# Changing a minibinder against a DUF4365 domain-containing protein

The target is a DUF4365 domain-containing protein from Alphaproteobacteria.

Target sequence: MGRGGAGALQVVSITIQHTQECLCSAHIQALAGVAGVNLALGHCHDYGVDGQFDPVVIRGRRRITSGFPLQFQAKATTRWSMDEGHVVYDLEAKTFDDMVTRTDDECTLLLVLLCLPKEQGDWHATASHSTVLKNCCYWHVLRGEPCGGDTTKRIRIPEGQVLTPQSLLELMEAEKLRRMQSWR

Starting binder sequence: NRVLERIVRYSRELSPEEVSRLIREALEAAAVYHEELGGSDSPEVWAEVIKEALLVLADRLQWSARQKRAQ

Predicted structure:
């Protein structure tokens, strides 16, 4: 309801960046839940990994995580544009460098990018019959050489690479094939 | 890099109890995969099942070790 009296009370709020991170997490949690995959969140800041998606299988009466995960780094931004069928975003160079070091024998590391509307008032809407989380997450596998001391790396993501429960499942199937076929 | 190198590297960062648990989890995943392949007793199927177990173990050791280090 209202705030306290006229005293020295100050409203403490999380940063705009934290709000964006919370919204990105909400998108990802909803996607994992609808897809029926396990979501494990991590704190591997030194390796560019925010979490992973695990396949879930039924064995007897138990559900277990099994098979090959997809790991991800999650980013949310209002600073993105569309150009020639691609989402354009400037990723922090250190994050890019951390993400491109993956070898073939490791699980795939995805960039998951939530592209928010410019205005904060447009990010979320609640009504009695629905809640809307505006826009969508895109997915991408970063490739290339580390860029070193630069500030940002411009990323171009095909606009069709929208992360949905269905595309998440497709990515997980592709990862299974890749892992089993790449090891001779 | 090589699967064995990953297994050795990350198992050193975990307790024996943690490593034993992850081995059991990898073997359970392998059992599921064996069922998916029809439960055949052929050498070709067992080679695939064992390969999957080692890859899963490497993944789980790496994840667990990195989570422990981040704490």

All structures and effects here are computed rather than measured, with each outcome coming from a comparison of predicted interfaces.

## 1. E28Y, L55F and R69S

Together, E28Y, L55F and R69S are predicted to be harmful. In binder helix 2, Tyr28 trades salt bridges with the target's Arg59 and Arg62 for a hydrogen bond to Arg62. In helix 3, Phe55 adds contact with target Arg179, but Ser69 is too short to keep arginine's hydrogen bond to target Tyr47. The polar losses may outweigh the extra packing. The starting binder remains the parent sequence.

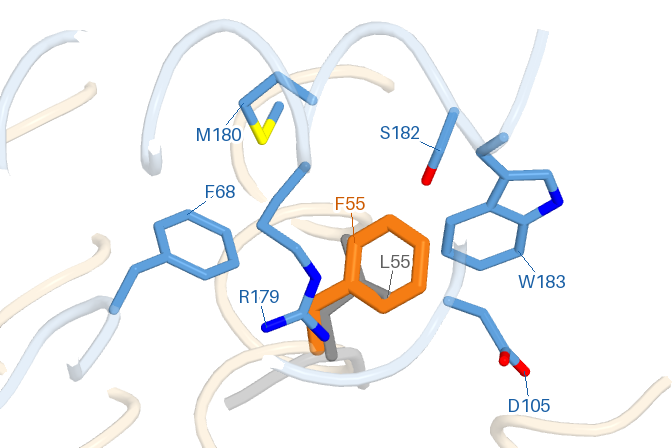
L55F near target Phe68, Arg179 and Trp183, with the old side chain gray, the new one orange and target residues blue. Each close-up shows one of several predicted models, with close polar atoms joined by dashes; a bond that most other predictions lack is treated as absent in the text.

## 2. E52Q and L55R

Predicted affinity falls sharply with E52Q and L55R, both in helix 3. Arg55 keeps leucine's contacts with the target's Phe68 and Trp183 and hydrogen-bonds to its Arg179 backbone, but binder Gln52 and Lys51 lose contact with target Met180. Placing a charge in this largely nonpolar patch probably costs more than the new bond returns.

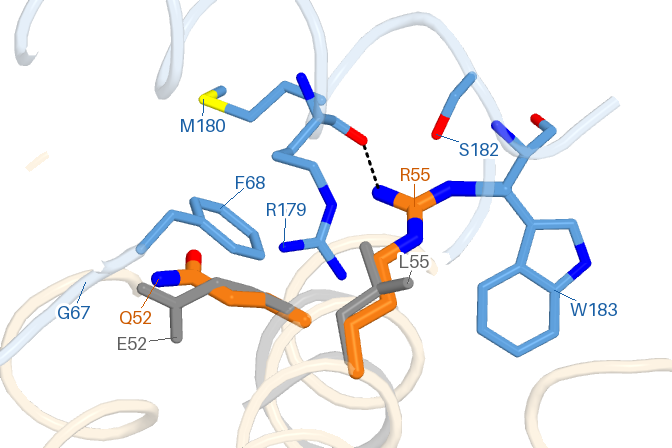
L55R and E52Q beside target Phe68, Arg179, Met180 and Trp183.

## 3. E52R and Q67R

The E52R and Q67R variant is computed to be strongly unfavorable. Binder Arg52 still lies against target Phe68 and Met180 and gains a hydrogen bond to the target's Ser66 backbone. Farther along helix 3, Arg67 keeps a bond to the backbone of target His43 but leaves Gly42. Binder Arg6 also loses its salt bridge to target Asp105. Extra positive charge may sit poorly against this arginine-rich surface.

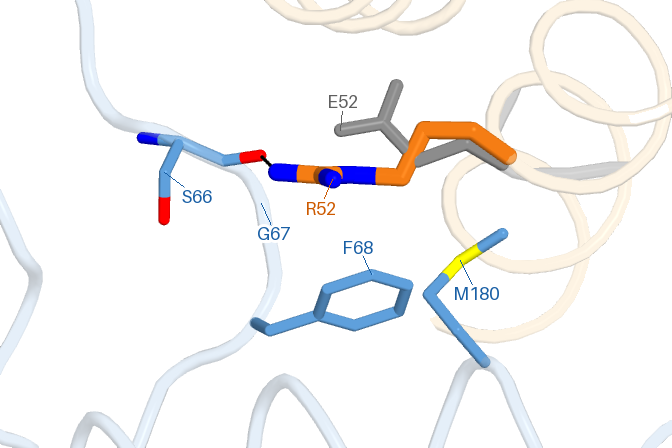
E52R with target Ser66, Gly67, Phe68 and Met180.

## 4. V3D and E52F

V3D and E52F are predicted to boost binding. Phe52 replaces a carboxylate with an aromatic ring against the target's Phe68 and Met180, and also reaches Gly67. In helix 1, Asp3 keeps valine's contact with target Trp183 but sits near the like-charged Asp105. Binder Glu35 and Glu36 lose their salt bridges, so the better hydrophobic match at position 52 is the likelier source of the gain. This variant becomes the parent sequence.

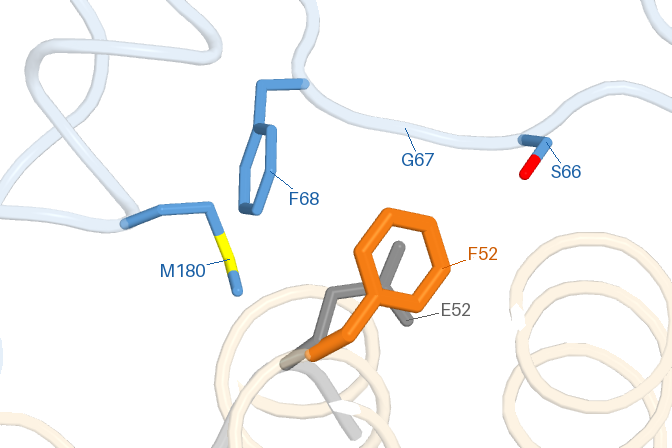
E52F with target Ser66, Gly67, Phe68 and Met180.

## 5. N1H, V32A and R66M

Combining N1H, V32A and R66M is predicted to be beneficial. In helix 3, Arg66 had a salt bridge to target Glu106 but lay near the positive target Arg102. Met66 gives up both and extends its packing from target Tyr47 to Cys44 and Val49, a plausible fit for a flexible, nonpolar side chain. The other changes shed contacts: His1 leaves target Trp183, and Ala32 leaves target Val57. All three enter the parent sequence.

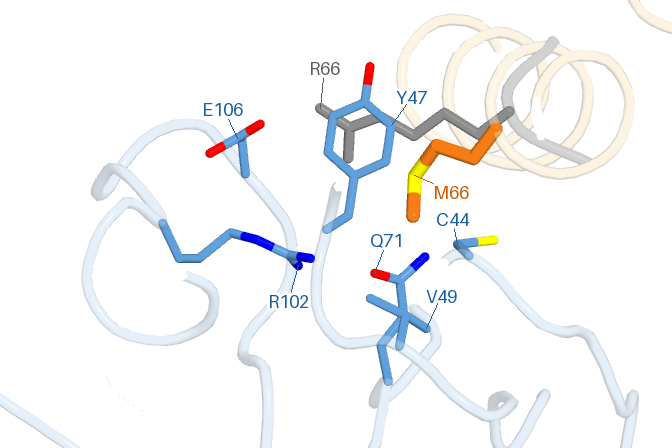
R66M among target Cys44, Tyr47, Val49, Arg102 and Glu106.

## 6. K51R and L55I

K51R with L55I is predicted to diminish binding. Binder Arg51 preserves lysine's contacts with target Met180 and Trp183, though it approaches the positive Arg184. Ile55 keeps target Phe68 but loses Trp183, perhaps because branching close to the backbone suits this spot less well than leucine's shape. Either change could contribute, and neither is kept.

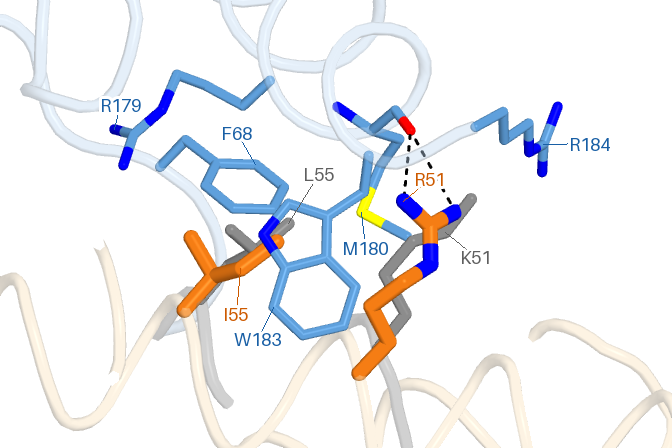
K51R and L55I near target Phe68, Met180, Trp183 and Arg184.

## 7. A47E and K51R

The pair A47E and K51R is predicted to be neutral. Position 47 in helix 3 makes no lasting contact as either alanine or glutamate. Arg51 again matches lysine, packing against target Met180 and Trp183 and bonding to the Met180 backbone. That makes L55I the stronger suspect in the previous variant. The parent sequence stays as it is.

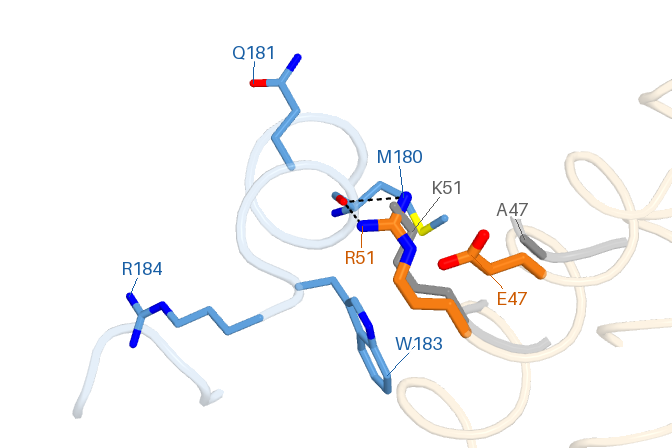
K51R and A47E with target Met180, Trp183 and Arg184.

## 8. D3T, A31G and K51R

Predicted affinity holds about steady with D3T, A31G and K51R. Thr3 still touches target Trp183 and removes the like-charge pairing with Asp105, while position 31 only grazes target Arg59 either way. This time Arg51 keeps Trp183 but loses Met180, and binder Glu28 loses its salt bridge to target Arg59. Those links appear dispensable here, possibly offset as binder Glu48 meets Met180 and Glu28 bonds to Arg59 through backbone. Nothing is carried forward.

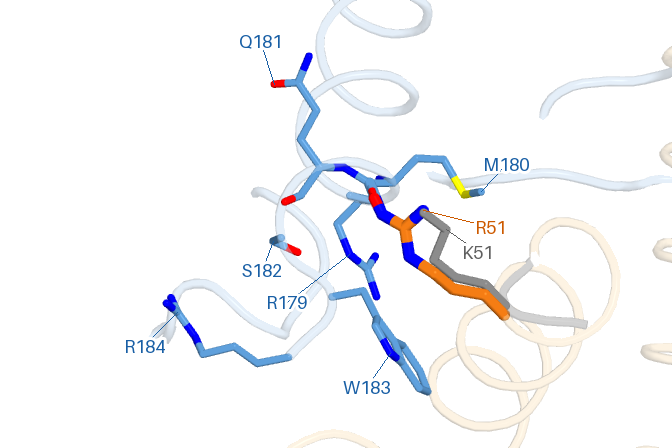
K51R near target Arg179, Met180, Trp183 and Arg184.

## 9. R6D and Q67D

R6D and Q67D are predicted to be highly deleterious. Arg6 in helix 1 lay against the target's Asp105 and Glu106 and bonded to the Asp105 backbone. Asp6 makes no stable contact, as expected of a short acid facing an acidic loop, and binder Gln62 also loses its bond to Glu106. Asp67 only skims target Gly42, where glutamine had packed, so both sites may share the cost.

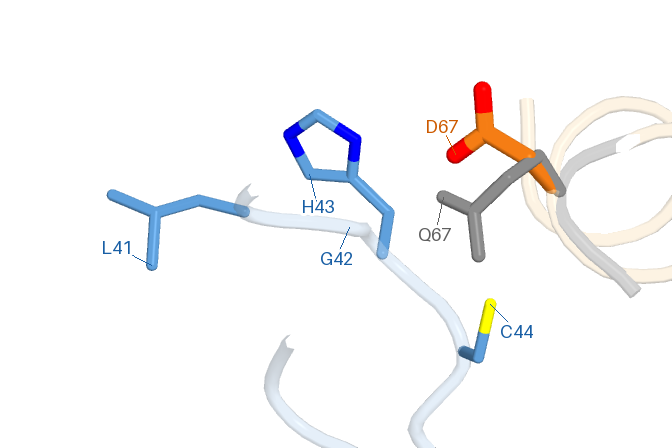
Q67D beside target Leu41, Gly42, His43 and Cys44.

## 10. R2K and E36V

Predicted affinity falls with R2K and E36V. Lys2 in helix 1 rests against target Asp105 as arginine did, while Val36 in helix 2 cannot replace glutamate's salt bridge to target Lys176. That is the visible loss, but variant 4 improved while losing the same bridge, so the contacts do not fully explain this result.

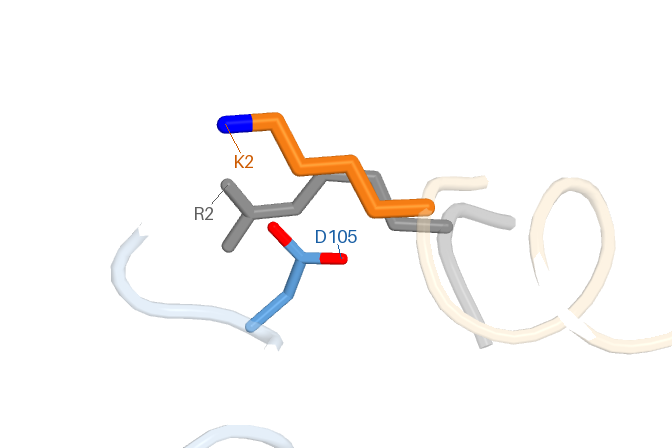
R2K next to target Asp105.

## 11. A32G, K51I and R69L

A32G, K51I and R69L together are computed to be very unfavorable. Gly32 loses alanine's contact with target Arg59, and glycine tends to destabilize helices. Ile51 packs against target Met180 and Trp183 but cannot make lysine's hydrogen bond. Leu69 loses target Tyr47 altogether, and binder Arg6 comes away from target Asp105. With losses so widespread, no single change can take the blame.

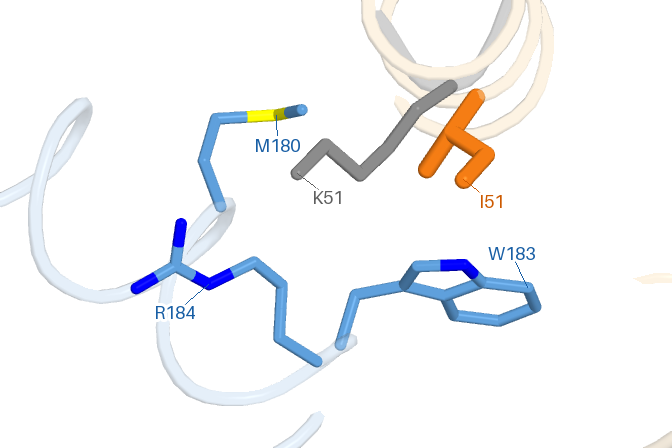
K51I with target Met180, Trp183 and Arg184.

## 12. D3T and A32V

D3T and A32V are predicted to be harmless, though no improvement. Thr3 retains target Trp183, the restored Val32 regains target Val57 alongside Arg59, and binder Glu36 loses its bridge to target Lys176. Since alanine and valine seem interchangeable at position 32, V32A probably contributed little to variant 5. The parent sequence is retained.

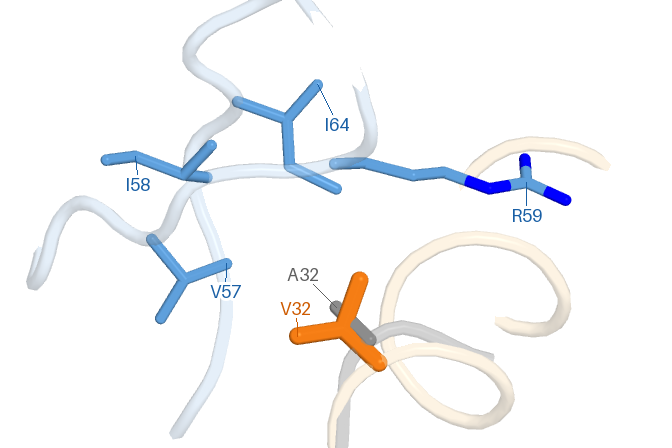
A32V against target Val57, Arg59 and Ile64.

## 13. E35R and W63E

With E35R and W63E, predicted affinity drops steeply. No reliable bound arrangement emerges, so the new contacts cannot be read. In the parent sequence, Trp63 of helix 3 covers the target's Ala40, Leu41, Gly42, Gly51 and Gln52, whereas binder Glu35 only brushes target Arg59. Replacing a broad ring that lies over small residues with a charged group is the likelier cause, though Arg35 could also repel Arg59.

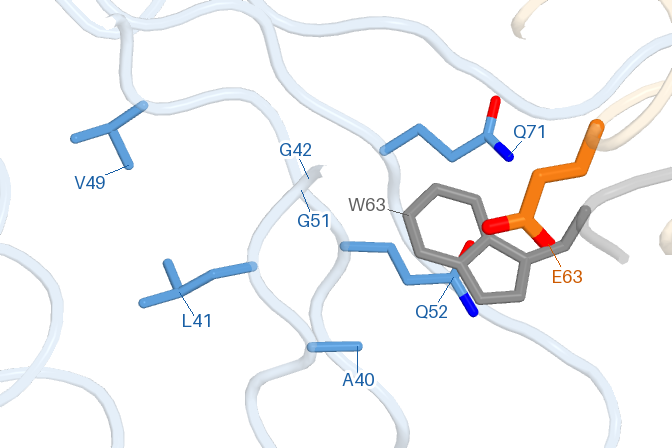
W63E with target Ala40, Leu41, Gly42, Gly51 and Gln52.

## 14. A29M, K51R and R69L

The variant carrying A29M, K51R and R69L is predicted to be very harmful. Met29 in helix 2 extends alanine's contact with target Ser66 to Thr65. Arg51 leaves target Met180 and nears the positive Arg184, while Leu69 touches target Tyr47 without hydrogen-bonding to it. K51R was tolerated in variants 7 and 8, which points toward crowding at position 29 or the loss of Arg69.

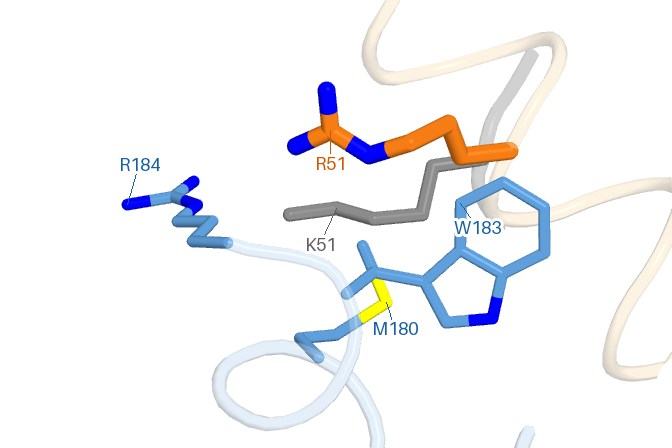
K51R beside target Met180, Trp183 and Arg184.

## 15. V56Q and R60K

V56Q and R60K, both in helix 3, are predicted to be deleterious. Gln56 keeps valine's contact with target Gly67 and adds a hydrogen bond to its backbone. Arg60 bonded to both the side chain and backbone of target Thr65, but Lys60 keeps only the side-chain bond. Arginine's broad guanidinium group may bridge these acceptors better than lysine's amine, although a cost from Gln56 is also possible.

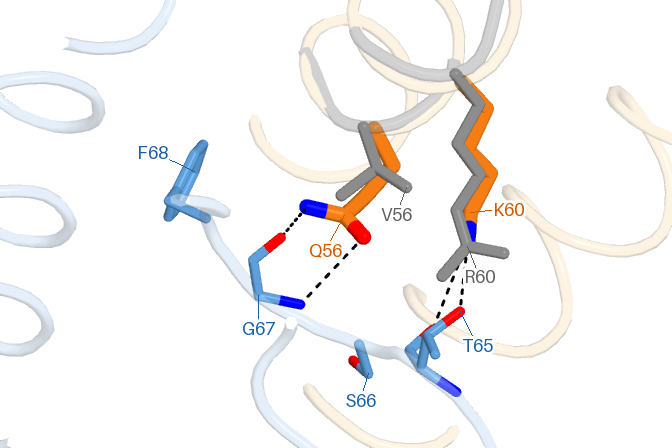
V56Q and R60K along target Thr65, Ser66, Gly67 and Phe68.

## 16. A29S and R60N

A29S plus R60N is predicted to diminish binding greatly. Ser29 gains hydrogen bonds involving the target's Thr65 and Ser66, but the shorter Asn60 has no steady contact with the target. The larger penalty fits the idea that Arg60 matters, since lysine keeps part of its bonding and asparagine none. Ser29 may add a cost of its own.

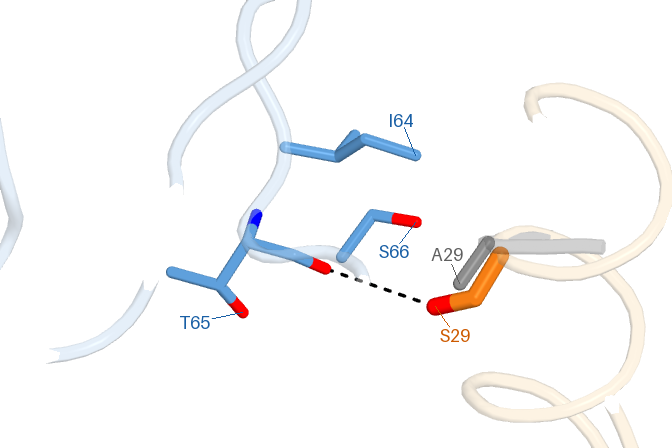
A29S with target Ile64, Thr65 and Ser66.

## 17. H1N and D3V

Reverting to the starting residues with H1N and D3V is computed to make little difference. Neither histidine nor asparagine at the binder's first position holds on to the target, and Val3 touches target Trp183 just as aspartate did. Together with variant 12, this suggests that E52F and R66M supplied most of the earlier gains. The parent sequence is unchanged.

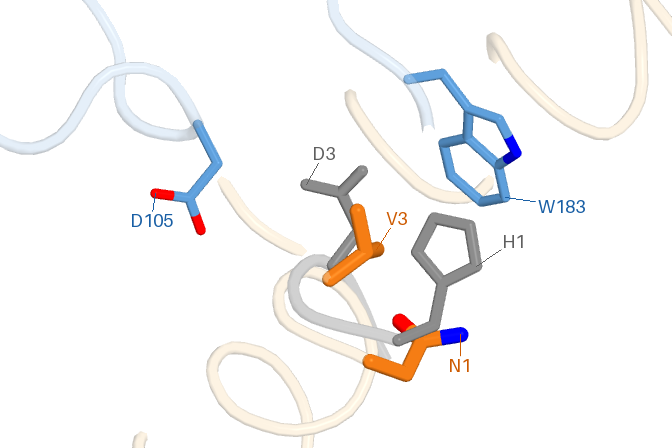
D3V and H1N with target Asp105 and Trp183.

## What the predictions favor for this target

The best design is variant 5, which carries N1H, V3D, V32A, E52F and R66M and is predicted to bind far better than the starting binder, with a confidently modelled interface.

Final binder sequence: HRDLERIVRYSRELSPEEVSRLIREALEAAAAYHEELGGSDSPEVWAEVIKFALLVLADRLQWSAMQKRAQ

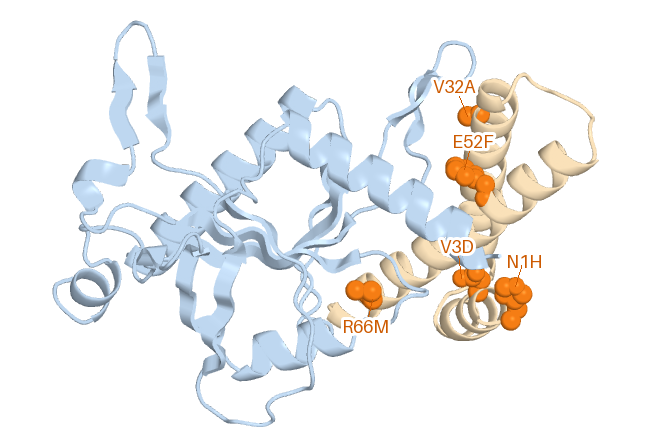
The final complex, with the target pale blue, the binder pale orange and side chains that differ from the start as orange spheres.

The predictions favor hydrophobic packing along binder helix 3. That means an aromatic ring at 52 against target Phe68 and Met180, leucine at 55 against Phe68 and Trp183, tryptophan at 63 over Ala40, Gly42 and Gly51, and methionine at 66 against Cys44, Tyr47 and Val49.

Around this core, they favor binder arginines at 6 for the target's acidic Asp105 and Glu106, at 60 for Thr65 and at 69 for Tyr47. Binder position 51 accepts lysine or arginine, position 32 accepts alanine or valine, and positions 1, 3 and 47 look tolerant. Ala29 and Gln67 are safest left alone.

Because the changes came in groups, these assignments are inferences. The pattern argues against putting charge into the binder's hydrophobic positions, placing an acid opposite the target's acidic loop, or replacing the arginines at 6, 60 and 69, even when a new hydrogen bond appears elsewhere.